# Shaping a minibinder for thiamine-monophosphate kinase

The target is a thiamine-monophosphate kinase from Myxococcota, an enzyme that makes the active form of vitamin B1. The binding site is a largely hydrophobic face of beta strands, bordered by loops with polar and charged side chains.

Target sequence: MKVPRGERQRSQHQGTRRRGTERAPRGSRSTPTEAELIGVLTREFASVDGAAHVALGIGDDAACVRFSGNLVVSVDGQIEGTHFRREWLGLDDVGYRSFQAAISDLAAMGASPVAAVAHLTLPERFSTAELRRLTRGQAEAAQATSCPVVGGNLSRGPELTVVTTVLGKATRCLSRSGARPGDELWLLGEVGLARAGLELLSASTPVRSVATRRAVSAWRRPRALLDAGRGLVGKAHACLDVSDGLARDARNLAVASGVRVEIHAEALGAALSIDLGKAARTLGVSPLWLACEGGEDYALLAAGPSRRRPAEAKVIGAVRAGDGAHWVEAGGSKPLTGGFDHFSGQ

The starting design, a helical minibinder of 89 residues: SDFFDRIRRRFLRRFDRRSRGFSPERRAVFRRILQSQFKFLSSIFMNNRSSGGSSDADIERFFSNFFDKFMRALENGNRSRIQFFSSFS

The predicted pose of the binder on its target:
Amino acid sequence: MKVPRGERQRSQHQGTRRRGTERAPRGSRSTPTEAELIGVLTREFASVDGAAHVALGIGDDAACVRFSGNLVVSVDGQIEGTHFRREWLGLDDVGYRSFQAAISDLAAMGASPVAAVAHLTLPERFSTAELRRLTRGQAEAAQATSCPVVGGNLSRGPELTVVTTVLGKATRCLSRSGARPGDELWLLGEVGLARAGLELLSASTPVRSVATRRAVSAWRRPRALLDAGRGLVGKAHACLDVSDGLARDARNLAVASGVRVEIHAEALGAALSIDLGKAARTLGVSPLWLACEGGEDYALLAAGPSRRRPAEAKVIGAVRAGDGAHWVEAGGSKPLTGGFDHFSGQ
Amino acid sequence: SDFFDRIRRRFLRRFDRRSRGFSPERRAVFRRILQSQFKFLSSIFMNNRSSGGSSDADIERFFSNFFDKFMRALENGNRSRIQFFSSFS
């Protein structure tokens, strides 16, 4: 079993971490060796389903992956202090969300996962117990998506960092280009709850209701819509995941396809969950704002003809000739250029 | 090999140009990650070339797309938290 050799972190007695009074950090003299950390990764990843695509496993300088069809790649980075703070979630949640965020792009492409590699940068005092929690979360997501972790790298660095690269296969890829005038705009999955969860966690708001627990869970443990994405192949003309919020992702769809994309306010409002409405009320914000500006939902936004609409899709707008994303309501339409004034009447 | 080395060097130079805003420690870590990922992805193409695989241009597009996603993944902080711009001016 090996870790790729390029650069090894030196695990050193960092001027001992014991303070004279009452330090109990495990890490001063017992900072885990690279071999101990690799052992944790190997044990946690060993039995994840999907290994049928894998010729070699963890422990070689490189993994060998067999596949046929189109190779698809996605990558996600989760950096402490930038993407999350450890008071907002457990380390198992960090591992789970980082993996699912990477998988979501495969879902948007209509692909099936094949394999993943994970690069972990660990702070000096990060313990084997902490790594076990993190990698257990990664393994849970890998199991849920049938996407084994087949390689990776470990290093020491100033911030906990998880970079996940996932590979998938597809016989025909969906892309964000290809929407046509006359298409419906489809939402698959839910939008807004993840942002509500982040707002609750950032404000240290008590999480005591079903709605607020669902919001926090949506942020901590998103689920990529792999089945829904594959189901769009042959039905949708264009697809992308909702990671930056509906407003920005609708603009991305419009630009990539060279069309006008309309979000219809009443249709979107009808598509939002009751629990989003309750969480929004607790936060004192608009549920439409959470859906459009929130992000990290990992839902799917797609365009396609009404005759091919999947049963689980909600129609939230339309595609027209023209350009840009637009907010359409009873009083008229306006460009989706960002800002709160689109939603301030909620 | 020489083809993949050329790709790796090109995108490492692009990384060096686009990462000037990172701290030196962060740049070193991310640069090492990028090198490791290129090694892994290159091995996949090497192992699957026997059946008339992808053209050099297709492979270059793949790595270009990967690089763009990699940089976006590292540059996008808590953008979805609405306070994308937190206290620096």

Every structure and binding outcome here comes from computation, and none is measured. In each trial, a script changes the current lead, meaning the best design so far, and the variant is compared with it. All changes are in the binder.

## Helix 4, helix 2 and the loop

Q: What does I82V, in helix 4, do?

A: Computed binding stays about level, and the change is not kept. Neither side chain touches the target steadily, so the missing methyl group probably matters little, although the pose shifts.

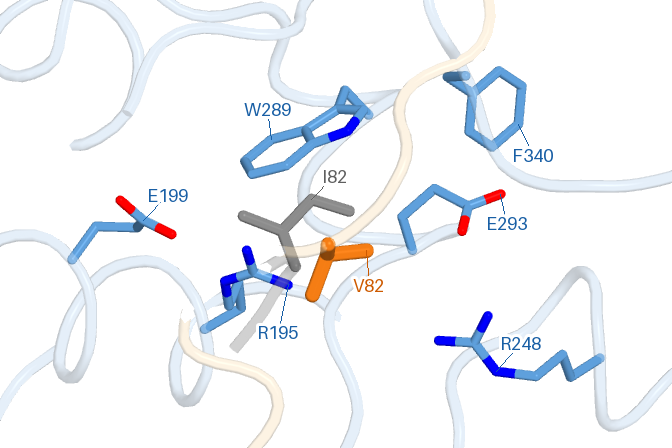
I82V near target R195, E199 and W289, with the old side chain gray, the new one orange and target residues blue. Dashes in these pictures mark polar contacts in a single prediction; the text goes by what most predictions agree on, which may be fewer bonds.

Q: How does S43I, in helix 2, fare?

A: Computed binding goes down sharply. The serine only grazes target A62 and A63, and the isoleucine variant cannot be placed reliably. There may be too little room for a branched side chain.

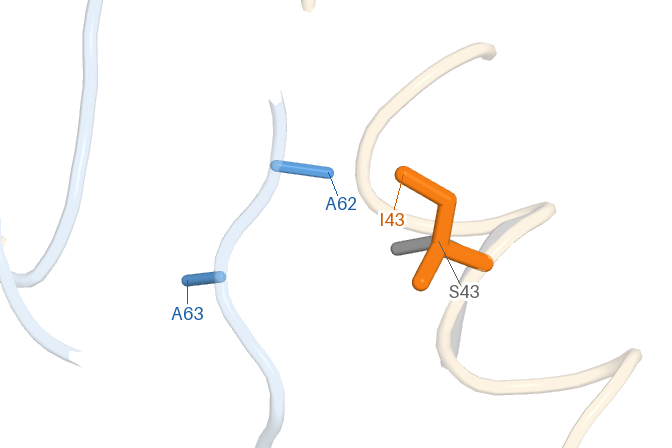
S43I beside target A62 and A63, with the variant laid onto the earlier pose.

Q: What happens with R26G, earlier in helix 2?

A: The variant is expected to be a far weaker binder. The arginine hydrogen-bonds to target T82 and forms a salt bridge with target E159. Glycine offers no side chain for either and may loosen the helix, and no dependable pose emerges.

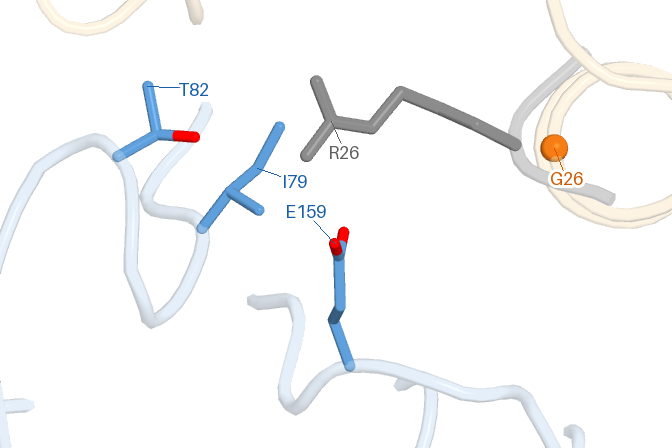
R26G with target I79, T82 and E159.

Q: What about R26N+R79Y, in helix 2 and the loop after helix 3?

A: Computed binding drops steeply. The arginines pair with target E159 and D244 respectively, salt bridges that neutral replacements cannot make. The variant's placement is uncertain, and the cost cannot be divided between the changes.

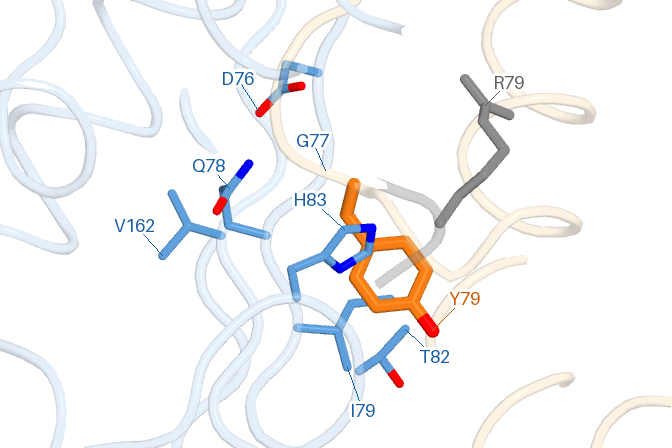
R79Y near target D76, T82 and H83, with the variant laid onto the earlier pose.

## Helices 3 and 2 across the strands

Q: How does F66L, in helix 3, compare?

A: Computed binding goes down. The phenylalanine rests against target V73 and V75, which leucine scarcely reaches. The binder shifts and helix 2 loses contacts with target A63, C64 and V65, suggesting that the ring helps seat both helices.

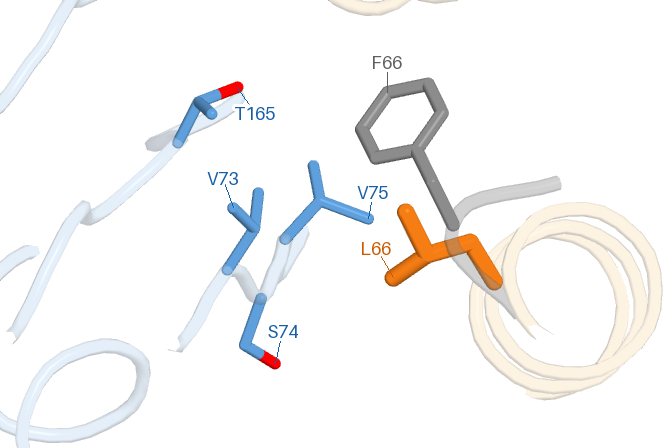
F66L with target V73, V75 and T165.

Q: What comes of A73F+F85E, in helices 3 and 4?

A: Computed binding goes up substantially, and this variant becomes the current lead. Where alanine meets only target D76, phenylalanine also reaches G77 and V163. Binder position 85 goes from no steady contact to brushing target R195 and S202. In the shifted pose, binder F30 gains target T161 and binder I82 gains target W88. The new ring plausibly fills spare space over the strands, but neither change is tested alone.

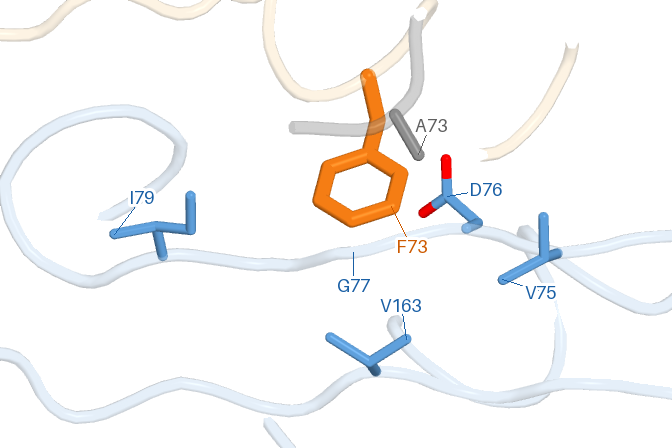
A73F with target D76, G77 and V163.

Q: Where does R26G+L74Q, in helices 2 and 3, take the design?

A: It is expected to be a weaker binder. Glycine gives up the links to target T82 and E159, while glutamine loses leucine's faint touch on target I79. The earlier result for R26G alone makes the missing arginine the likelier cause.

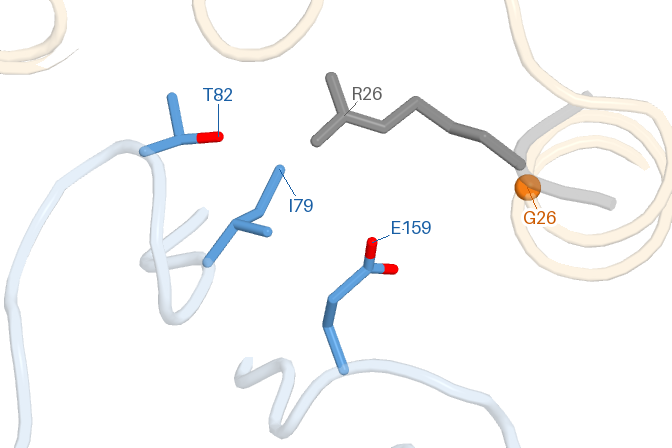
R26G beside target I79, T82 and E159.

Q: What is the effect of Q37N, in helix 2?

A: Computed binding goes up, and the change joins the current lead. Both amides hydrogen-bond to target T165, but asparagine is shorter and may let the helix settle closer. Binder F30 now reaches target V163, and binder S36 trades its hydrogen bond with target N153 for bonding and packing with target H119.

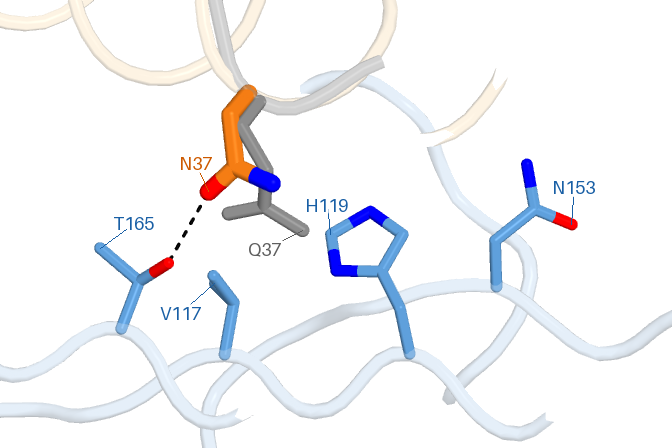
Q37N with target H119, N153 and T165.

## Around the loop into helix 4

Q: What does S80V do in the loop?

A: Computed binding goes down a long way. Serine has no steady partner, whereas valine lies against target V75 and forms a backbone-to-backbone hydrogen bond with it. However, the binder moves: its R26 loses target T82, and its F30 leaves target I79 and T161. The new contact seems to pull helix 2 out of place.

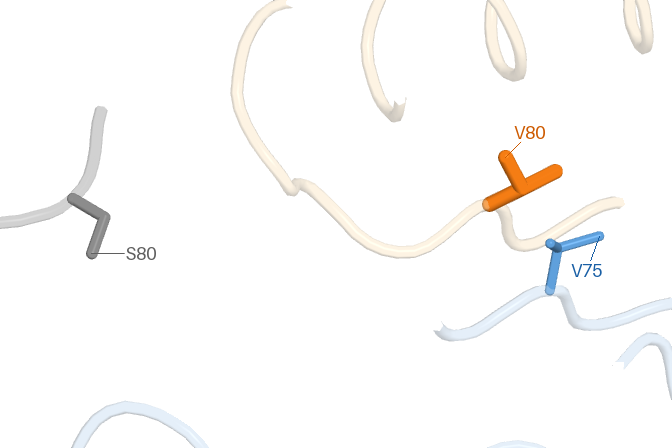
S80V and target V75, with the old binder laid onto the new pose.

Q: And S51E+S80V, which adds a change in helix 2?

A: This too is expected to be a much weaker binder. Position 51 makes no steady contact as either residue. The valine again engages target V75, while binder R26 loses target T82 and binder F30 loses target T161 and V163.

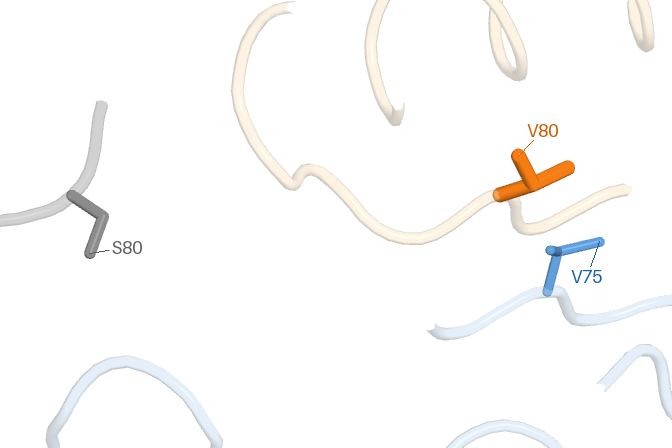
S80V beside target V75, with the old binder overlaid on the new pose.

Q: How does R81N, in helix 4, turn out?

A: Computed binding is essentially unchanged, so the current lead stays. Arginine skims target W289, while asparagine sits against target T82, an exchange that appears to matter little.

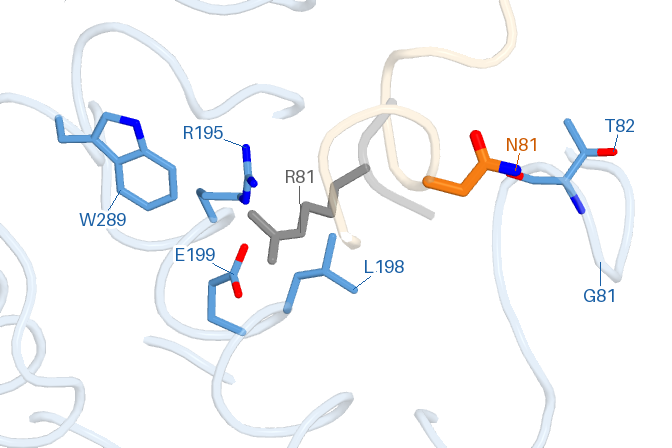
R81N with target T82, E199 and W289.

## The center and edges of the helical face

Q: What follows from I33A+F73I, in helices 2 and 3?

A: Computed binding goes down. Alanine keeps contact with target H119 but loses V163. Isoleucine keeps target D76 and G77 and adds V75, yet also loses V163, along with a backbone hydrogen bond to target H83. Uncovering V163 may be the cost, and either change could contribute.

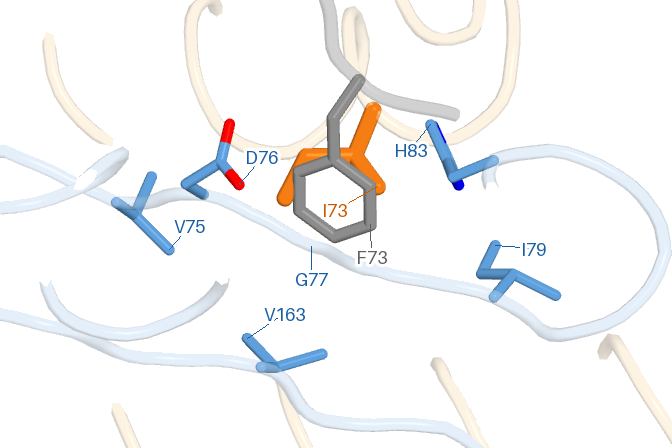
F73I with target V75, D76, G77, H83 and V163.

Q: What results from K39Q+N47A, both in helix 2?

A: Computed binding holds about steady, and the pair is not kept. A glancing contact with target D61 and a backbone hydrogen bond to target R66 disappear. Binder R72 also stops crowding the similarly charged target R176, which might offset those losses.

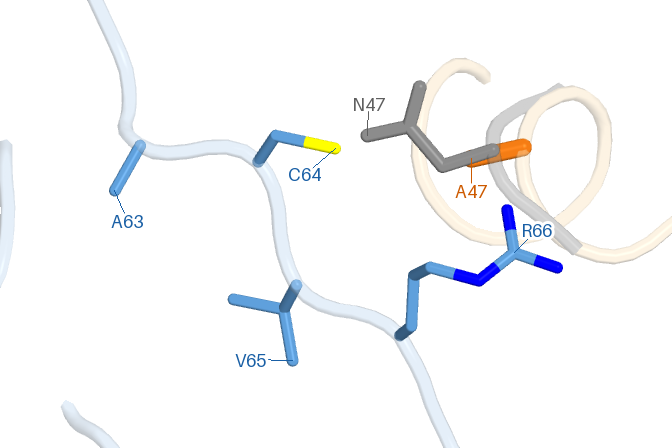
N47A near target C64, V65 and R66.

Q: How about I33A+S80V, in helix 2 and the loop?

A: A far weaker binder is expected. Isoleucine's packing against target H119 and V163 dwindles to light contact with H119 and N153. The valine again engages target V75, and binder R26 and F30 lose the contacts they lose with S80V alone, so that change may explain much of the drop.

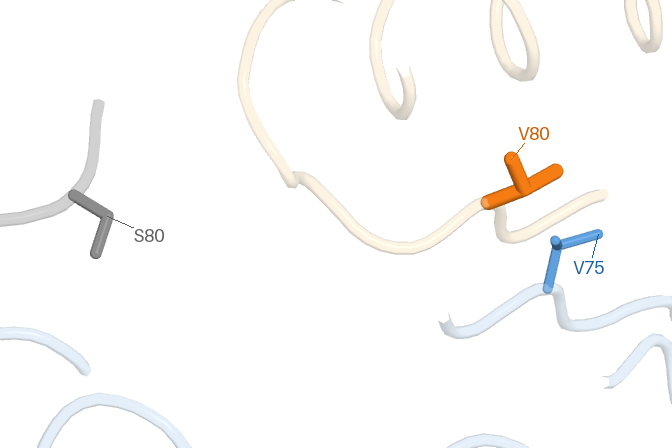
S80V next to target V75, with the old binder placed on the new pose.

Q: What does F70L do in helix 3?

A: Computed binding goes down. Both side chains lie against target V75, but the pose shifts. Binder F73 loses target V163 and its hydrogen bond to target H83, and binder K69 loses its bond to the backbone of target V73. Fresh packing elsewhere apparently fails to compensate, suggesting that the ring positions its neighbors.

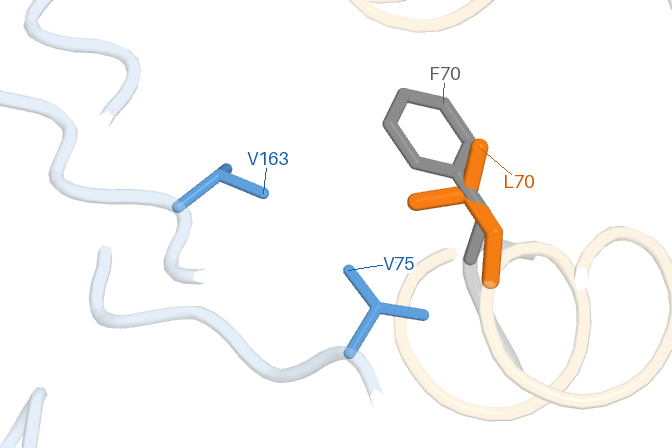
F70L with target V75 and V163.

Q: What happens with F62L+E85R, in helices 3 and 4?

A: Computed binding hardly moves, and the current lead stands. Leucine keeps target V73 but loses L71, while binder F45 picks up that L71 contact, perhaps compensating. Binder position 85 has no steady contact with either charge.

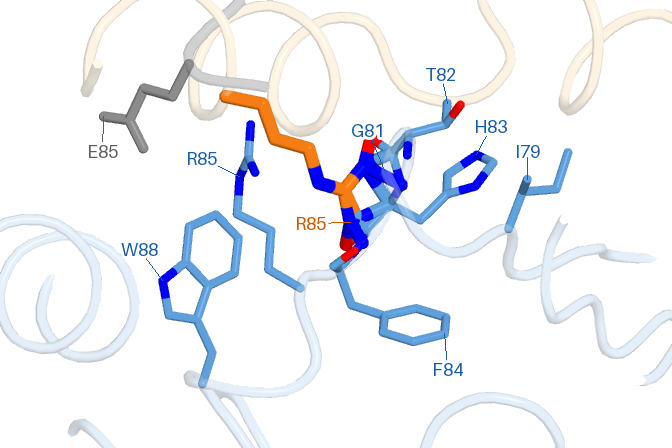
Binder E85R near target H83, F84 and W88.

## The whole interface

The best design carries Q37N+A73F+F85E and is expected to be a far stronger binder than the start, with a confidently predicted interface.

Final sequence: SDFFDRIRRRFLRRFDRRSRGFSPERRAVFRRILQSNFKFLSSIFMNNRSSGGSSDADIERFFSNFFDKFMRFLENGNRSRIQFESSFS

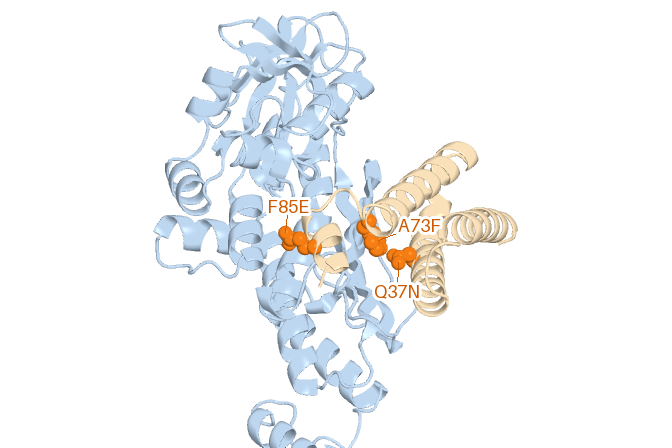
The final complex, with the target pale blue, the binder pale orange and side chains that differ from the start as orange spheres.

The predictions favor large hydrophobic side chains over the target's strands. Binder F66 and F70 cover target V75, and each outperforms leucine. Binder F30, I33 and F73 gather around target V163, although F30 is never varied and the evidence for I33 and F73 comes from paired changes.

Around that core, they favor arginine at binder position 26, reaching target T82 and E159, and the shorter amide, asparagine, at position 37 opposite target T165. Binder positions 39, 47, 62, 81, 82 and 85 appear more tolerant, at least in the combinations tried.

The predictions argue against removing binder R26, shrinking the central rings, or placing isoleucine at position 43. They also disfavor valine at position 80, whose new contact repeatedly comes with the loss of established ones along helix 2.